The target is aminoacyl tRNA synthase complex-interacting multifunctional protein 1-like protein, from Eumetazoa.

Target sequence: MATEEKKALDVSLLDFRVGLIKEAKKHPDADSLYVEEVDVGEEKPRTVVSGLVKHIPLEEMQNRKVVLLCNLKPVKMRGILSEAMVMCASTEEKVEILEPPTDSVPGDRIVFEGFPGEPLPQLNPKKKIWEQLAPDLKTDGECIAKYKDVSMNVAGKGIVKAPTLTNVQIR

Starting minibinder sequence: SEEERNRSTIRELRDFIADTETPDNKAYAQAKLGAFLAEKAGDLRLAREYFRKAQDVVEHADDFSPQVRQEIEFLVA

Co-folded model of the target and the binder:
Amino acid sequence: MATEEKKALDVSLLDFRVGLIKEAKKHPDADSLYVEEVDVGEEKPRTVVSGLVKHIPLEEMQNRKVVLLCNLKPVKMRGILSEAMVMCASTEEKVEILEPPTDSVPGDRIVFEGFPGEPLPQLNPKKKIWEQLAPDLKTDGECIAKYKDVSMNVAGKGIVKAPTLTNVQIR
Amino acid sequence: SEEERNRSTIRELRDFIADTETPDNKAYAQAKLGAFLAEKAGDLRLAREYFRKAQDVVEHADDFSPQVRQEIEFLVA
């Protein structure tokens, strides 16, 4: 406990990476969920369950680059273990998957200037780290994904954007 | 009939909500009922009340999963 160091409560604790959805299917037991196999630069793809069926057509999920939050505790969602969360910009009516730079590849890390450091291997859900940081994750007036006033960036490749949604929560 | 099936679905979800003690299952069922009311029954006022109930559970649960929270939020969107 005393040797386990936690940095200040900021975005550097979150492990965002570029992923590539290799295959998406509707969840067999839940009509609002997709199950995706996502290459995130690891030895095996991750299985990810997302509530996107009503918002993104299945064909648009295939072979799509995404931003994954990779260090949440995995959770079973209607019987299938979800190993990450696909990051989206959303309003009360519309959900858009965040788009990494076109040159990004699976496993590229998202970094935030001014917030150096390594993310935790896995967040403790009881500490509610995501919940405390999420209010500061939004798109700006140019659809740029940001933590406070700092862009989500893939080093040497560019910034992460939503397709059209400005000034909305990322979740 | 479709109307009878809709009423049966609403009753089943209400019964599940009343019986479940797990926050994840309760919040999901409330959000599902809200979505069903909005899309099939056309009762947007009642749908909103169930969405609010689901969000309240998510916000107050001790170790609620962010992935399940996202599922619920996108279901209500």

Every structure and binding effect described here is a computational prediction, not a measurement.

## Variant 1: positions 28 and 65

The binder mutations Tyr28→Phe, in helix 2, and Ser65→Ala, in the loop before helix 4, are predicted to be tolerated. Each removes a hydroxyl but preserves packing, Phe28 against target Arg78 and Ala65 against target Val75. The salt bridge from binder Glu39 to target Lys54 also disappears, at no evident cost. With nothing gained, the starting design remains the parent sequence.

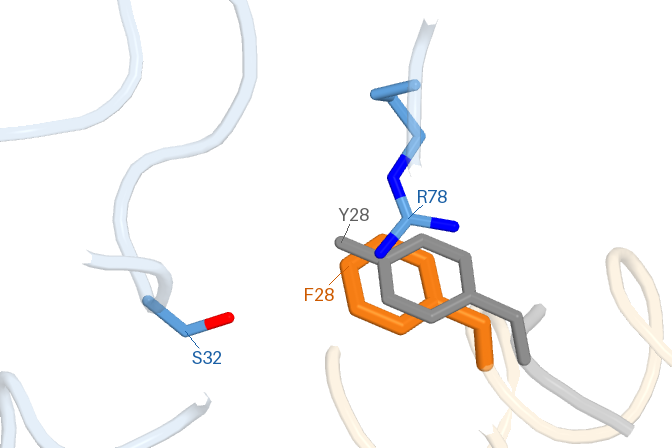
Tyr28→Phe is shown with the old side chain in gray, the new one in orange, and target Ser32 and Arg78 in blue. In every panel, a dashed line is a polar contact in that particular model; only those that persist from model to model count as bonds in the text.

## Variant 2: positions 62, 75 and 77

With Asp62→Glu, Leu75→Met and Ala77→Gly, predicted binding is much weaker. The original residues, in the loop, helix 4 and the binder's C-terminal tail respectively, only graze the target. The variant has no reliable bound arrangement, so contacts cannot explain the loss.

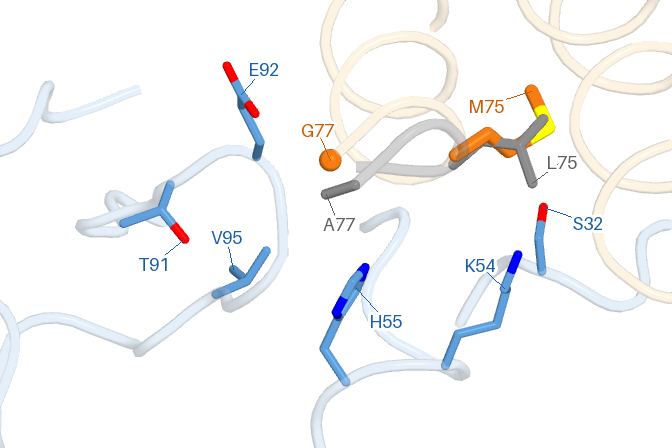
Ala77→Gly and Leu75→Met are overlaid on the parent's pose near target Ser32, Lys54, His55 and Val95.

## Variant 3: positions 32 and 73

Lys32→Arg in helix 2 and Glu73→Asp in helix 4 leave predicted binding essentially unchanged. Arg32 gives up the lysine's salt bridge to target Asp31, which therefore looks dispensable. Asp73, although shorter than glutamate, still pairs with target Arg171. Neither mutation is carried forward.

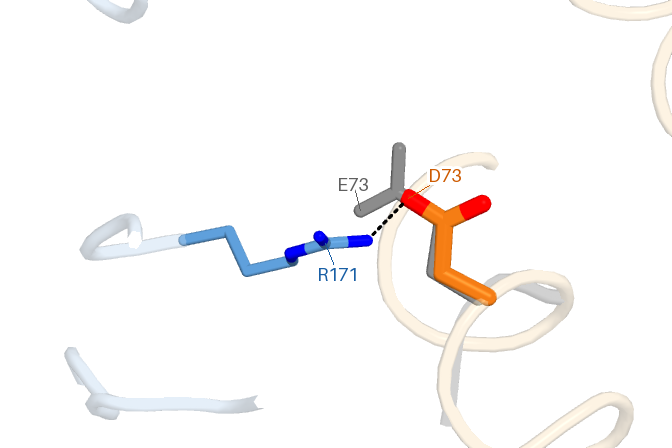
Glu73→Asp is shown beside target Arg171.

## Variant 4: positions 61, 71 and 77

The combination of Ala61→Val, Glu71→Gln and Ala77→Gly is predicted to be severely damaging, and yields no convincing complex. In the parent, the backbone of loop residue Ala61 hydrogen-bonds to target Lys128, while Glu71 in helix 4 rests on target Leu33 and Met77. This variant alone cannot show which mutation is responsible.

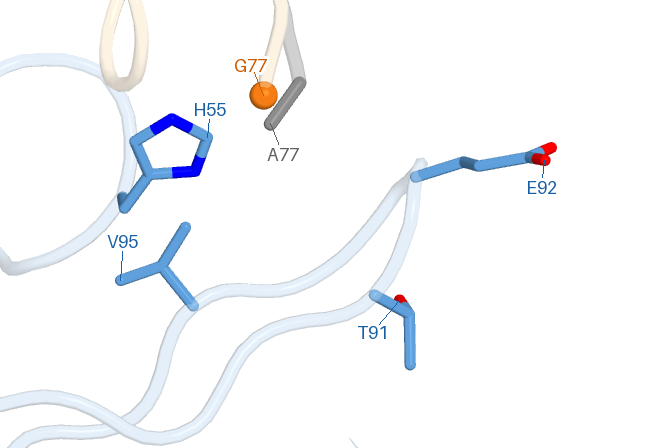
Ala77→Gly is placed on the parent's pose beside target His55, Thr91, Glu92 and Val95.

## Variant 5: positions 63, 71 and 73

A variant carrying Asp63→Arg, Glu71→Ser and Glu73→Lys greatly underperforms in silico, and its placement on the target is uncertain. Binder Asp63 normally lies against target Pro125, and Glu73 pairs with target Arg171. Lysine would turn that attraction into repulsion, and serine offers less surface to target Leu33 and Met77. Either effect could contribute.

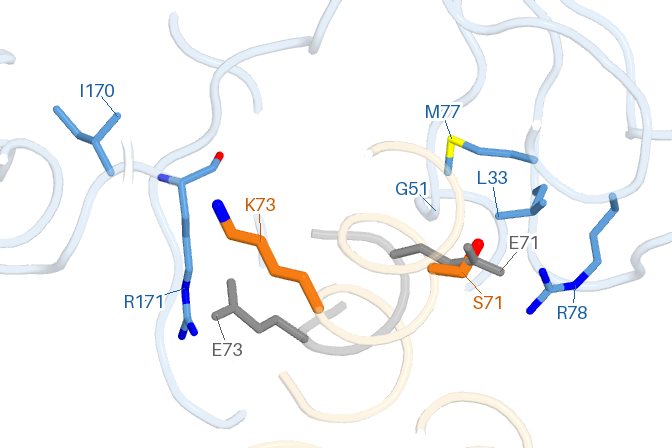
Glu71→Ser and Glu73→Lys are superimposed on the parent's pose with target Leu33, Met77, Arg78 and Arg171.

## Variant 6: position 71

Glu71→Gln by itself sharply reduces predicted binding, leaving no trustworthy pose. It could thus account for the result of variant 4. Glutamine is about the size of glutamate and should be able to cover target Leu33 and Met77 similarly, so packing does not explain the drop. Perhaps removing the charge near target Arg78 is costly when no new contact compensates.

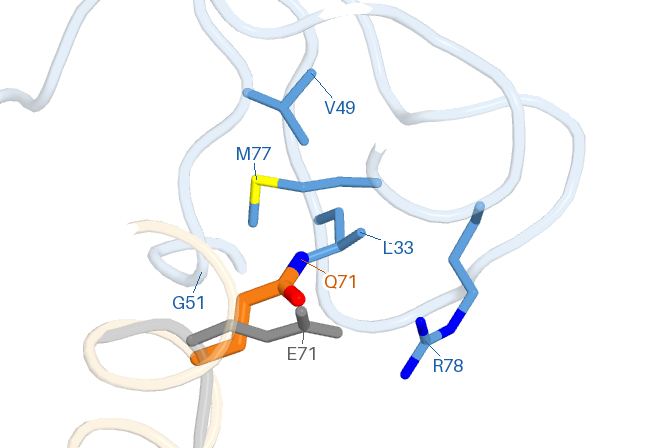
Glu71→Gln is set into the parent's pose among target Leu33, Gly51, Met77 and Arg78.

## Variant 7: positions 39, 62 and 67

Predicted binding is far weaker with Glu39→Ser, Asp62→Ile and Gln67→Lys, and no dependable complex emerges. In the parent, Gln67 of helix 4 sits against target Leu72, Val75 and Met77 and hydrogen-bonds to the backbone of target Lys73. A charge in that largely nonpolar site is a plausible cause, given that the Glu39 salt bridge seemed expendable in variant 1, but the mutations are not separated.

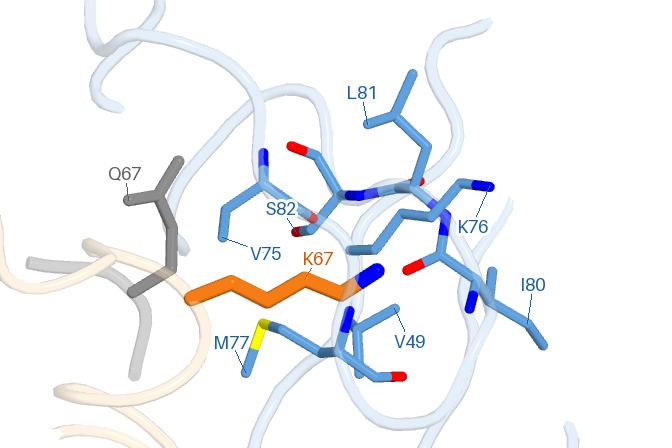
Gln67→Lys is overlaid on the parent's pose near target Val75, Lys76 and Met77.

## Variant 8: positions 71 and 77

Glu71→Trp together with Ala77→Met is predicted to be advantageous. Trp71 keeps the packing on target Leu33 and Met77, extends it to Gly51 and Arg78, and hydrogen-bonds to Ser32. An indole suits such a mixed site, offering a broad nonpolar face and a hydrogen-bond donor. Evidently a negative charge is not indispensable here.

Where alanine hardly reached the target, the binder's new Met77 lies along target His55, Glu92, Glu93, Lys94 and Val95, with a backbone hydrogen bond to Lys54. Binder Lys32 and Glu39 lose their salt bridges, and Phe74 loses contact with target Gly51. Either mutation could drive the net gain, and both enter the parent sequence.

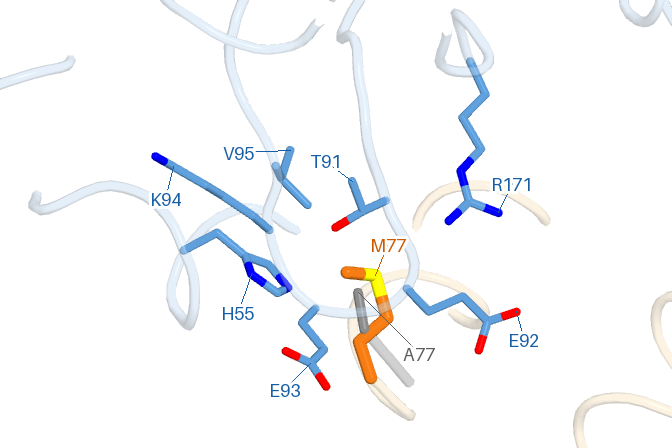
Ala77→Met is shown with target His55, Glu92, Glu93, Lys94 and Val95.

## Variant 9: position 67

Gln67→Phe is predicted to be highly damaging, with no well-defined binding mode. The glutamine fits among target Leu72, Val75, Met77 and Met85 while bonding to the Lys73 backbone. Phenylalanine is bulkier and cannot make that bond. Taken with the lysine in variant 7, this suggests that the site prefers a slim, neutral, polar side chain.

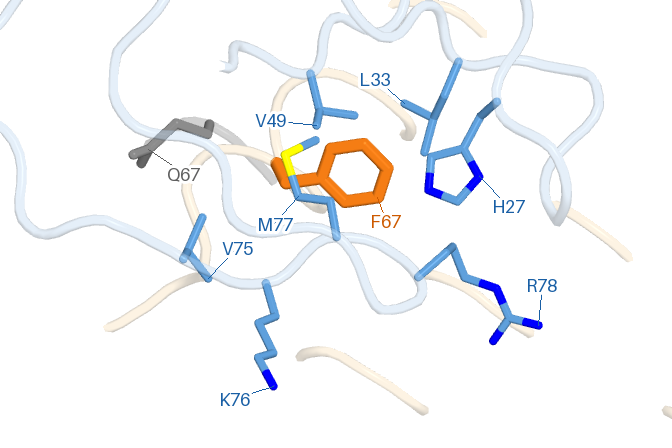
Gln67→Phe is placed on the parent's pose near target Leu33, Val75, Met77 and Arg78.

## Variant 10: position 15

After Asp15→Glu in helix 1, predicted binding is about the same. Neither acid makes a lasting contact with the target in this background, which fits the neutral result. The parent sequence keeps Asp15.

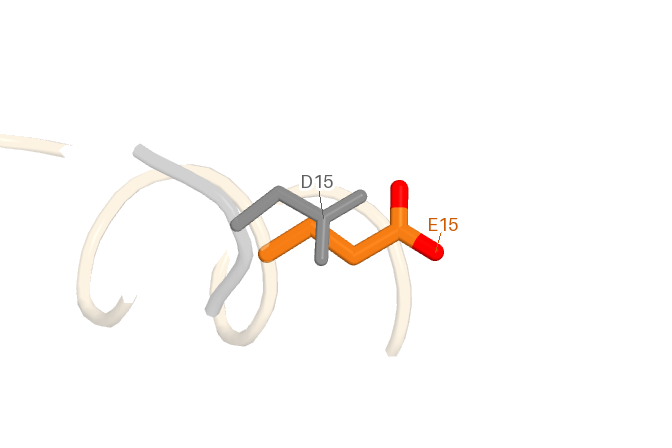
Asp15→Glu is shown with no target residue near enough to draw.

## Variant 11: positions 71, 74 and 77

The binder mutations Trp71→Leu, Phe74→Gln and Met77→Asn greatly reduce predicted binding, and the variant cannot be placed with confidence. In the parent, Phe74 of helix 4 nestles among target Leu52, His55, Cys88, Val95 and Arg171. Making positions 74 and 77 polar while shrinking position 71 probably strips away much of the C-terminal packing, though each mutation's share is unknown.

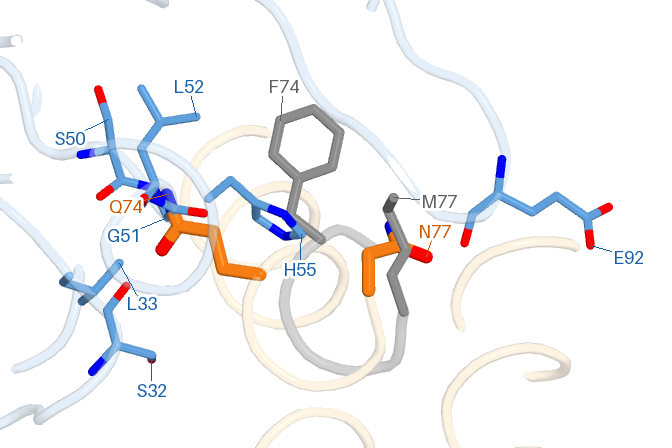
Met77→Asn and Phe74→Gln are superimposed on the parent's pose with target Leu33, Leu52, His55 and Glu92.

## Variant 12: positions 11, 15 and 53

With Arg11→Tyr and Asp15→Glu in helix 1 and Lys53→Ile in helix 3, the binder outperforms its parent in silico by a wide margin. Glu15 now forms a salt bridge with target Arg78. Binder Glu12 also reaches target Ala30 and the Asp31 backbone, despite the nearby like charge. Meanwhile, binder Tyr28 leaves target Arg78, and Gln67 leaves target Met77.

Positions 11 and 53 have no steady target contact before or after, yet Asp15→Glu alone was neutral, so at least one of them appears to matter. They may alter how helix 1 sits, or help by removing positive charge. All three mutations join the parent sequence.

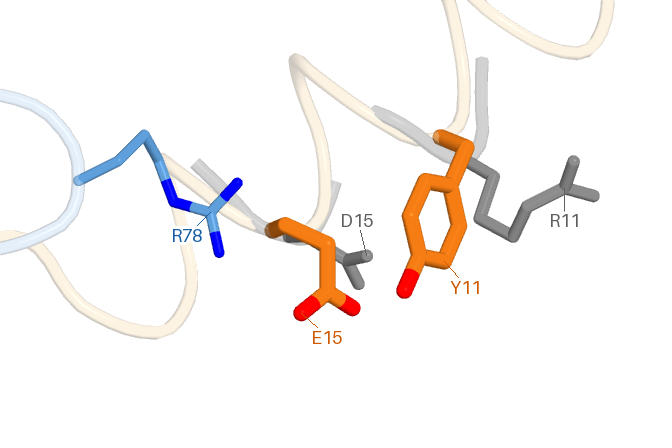
Asp15→Glu and Arg11→Tyr are shown with target Arg78, the previous binder overlaid on the new pose.

## Variant 13: position 66

Pro66→Arg makes predicted binding much weaker and leaves the pose unresolved. At the start of helix 4, the proline ring presses against target Leu72, Met85 and Trp130. A long, charged arginine is probably a poor match for this hydrophobic patch, and it also lacks proline's rigidity.

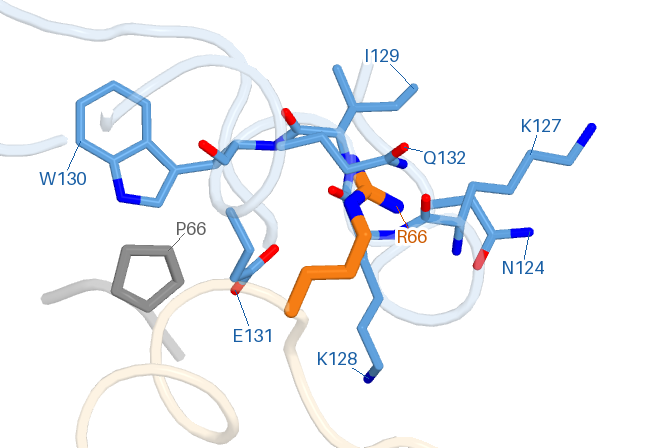
Pro66→Arg is set into the parent's pose near target Lys128, Trp130 and Glu131.

## Variant 14: position 37

Leu37→Ile, in helix 2, is predicted to be strongly advantageous. Neither side chain holds a contact with the target, but a backbone-to-backbone hydrogen bond appears between binder Asp62 and target Lys126. The β-branched isoleucine may adjust the binder's internal packing and so shift the loop, although the contacts hardly explain so large a gain. Ile37 becomes part of the parent sequence.

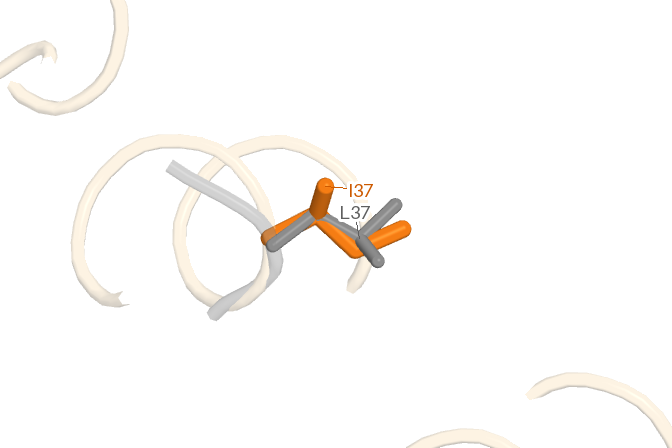
Leu37→Ile is shown without target residues, as none lies close by.

## Variant 15: position 16

With Phe16→Met in helix 1, predicted binding is greatly reduced. Phe16 lies against target Arg78 in the current parent, whereas methionine makes no stable contact. Binder Asp19 also stops packing on Arg78, and Asp62 loses its bond to target Lys126. New contacts from binder Phe64 to target Glu131 and from Phe74 to target Gly51 do not compensate. A flat aromatic ring likely supports the arginine better than a flexible chain does.

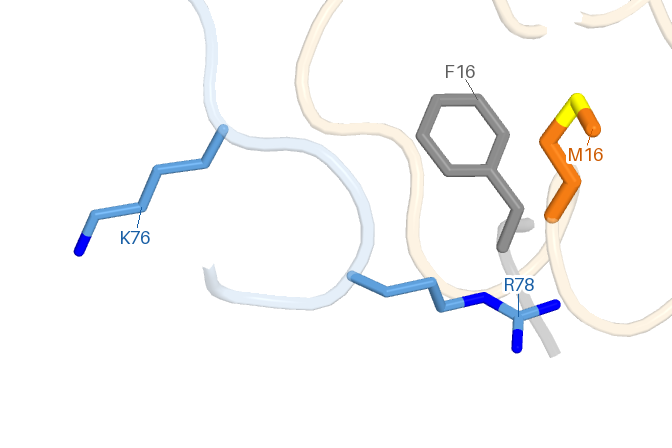
Phe16→Met is shown beside target Lys76 and Arg78.

## Variant 16: positions 61 and 63

The loop mutations Ala61→Gln and Asp63→Leu are predicted to be damaging. Gln61 retains the hydrogen bond to target Lys128, as a backbone interaction can. Asp63, however, now has a salt bridge with target Lys73 in the parent, and leucine merely brushes Lys73 and Pro125. Losing that charge pair is the likelier cause, though it is not tested alone.

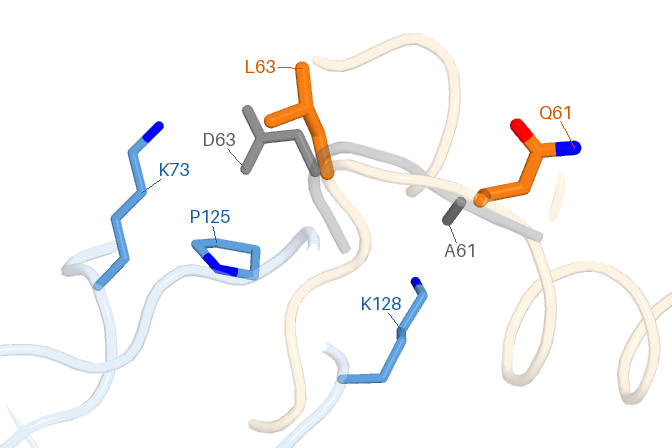
Ala61→Gln and Asp63→Leu are shown with target Lys73, Pro125 and Lys128.

## Variant 17: positions 15 and 71

The variant with Glu15→Leu and Trp71→Met underperforms badly in silico. Leu15 loses the packing and salt bridge with target Arg78. Met71 still touches target Leu33 and Met77, but lacks tryptophan's reach to Gly51 and Arg78 and its hydrogen bond to Ser32. The binder loop also loses its backbone bonds to target Lys126 and Lys128, and Phe74 its packing on target His55. Both mutations withdraw contact from Arg78, which may loosen the wider interface.

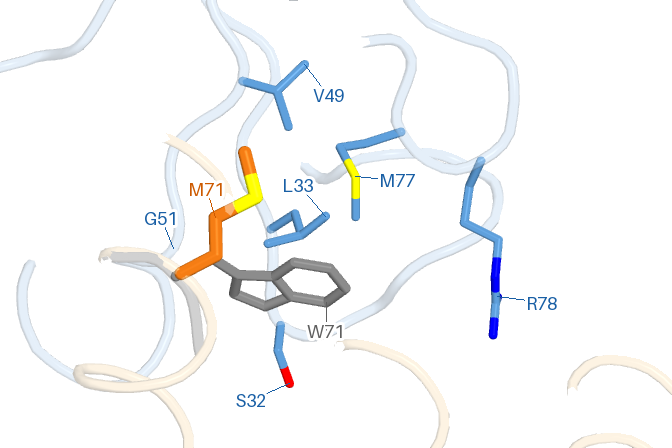
Trp71→Met is shown among target Ser32, Leu33, Gly51, Met77 and Arg78.

## Variant 18: positions 16 and 74

Phe16→Trp combined with Phe74→Glu gives far weaker predicted binding and no credible pose. Glutamate would bring a charge into the largely nonpolar pocket around target Leu52, Cys88 and Val95, where shedding its water should be costly. The larger ring at position 16 might also disturb packing on target Arg78.

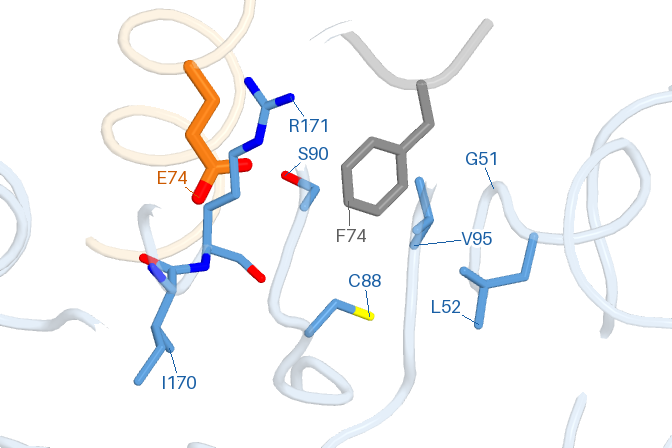
Phe74→Glu is overlaid on the parent's pose among target Leu52, Cys88, Ser90, Val95 and Arg171.

## The resulting design

The best design overall is variant 14, with predicted binding far stronger than that of the start and a confidently modelled interface. It carries Arg11→Tyr, Asp15→Glu, Leu37→Ile, Lys53→Ile, Glu71→Trp and Ala77→Met.

Final sequence: SEEERNRSTIYELREFIADTETPDNKAYAQAKLGAFIAEKAGDLRLAREYFRIAQDVVEHADDFSPQVRQWIEFLVM

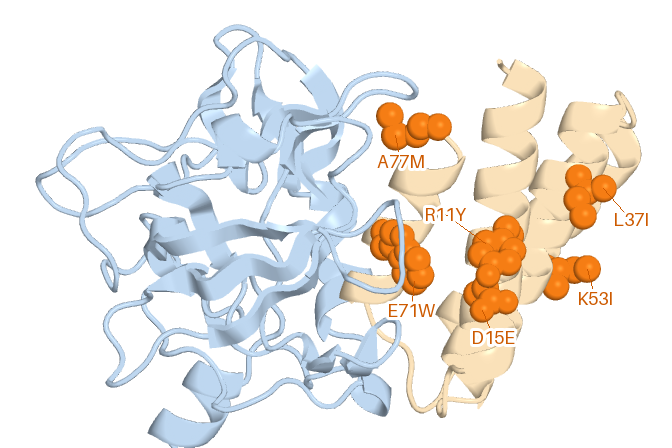
The whole final complex is shown with the target in pale blue, the binder in pale orange and the mutated side chains as orange spheres.

## What this target wants from a binder

The predictions favor an interface built on helix 4 and the tail, with large hydrophobic side chains: tryptophan at 71 against target Leu33, Met77 and Arg78, phenylalanine at 74 among target Leu52, Cys88 and Val95, and methionine at 77 beside target His55. Compact Pro66 covers target Trp130. Binder Gln67 and Gln70 supply hydrogen bonds to the target backbone, and an acid at 73, either glutamate or aspartate, pairs with target Arg171.

On helix 1, they favor surrounding target Arg78 with an aromatic ring at 16 and acids at 15 and 19, while Glu12 bonds to target Ser32. In the loop, they favor an acid at 63 for target Lys73, and a backbone at 61 and 62 that can reach target Lys128 and Lys126. Residues away from the interface, such as Ile37, can matter greatly, whereas the original salt bridges of helix 2 appear expendable.

The predictions argue against arginine at 66, phenylalanine at 67, glutamine at 71 and methionine at 16. Less directly, since the evidence comes from combined mutations, they also disfavor lysine at 67 or 73, a side chain smaller than tryptophan at 71, a polar one at 74, and removal of the acids at 15 and 63.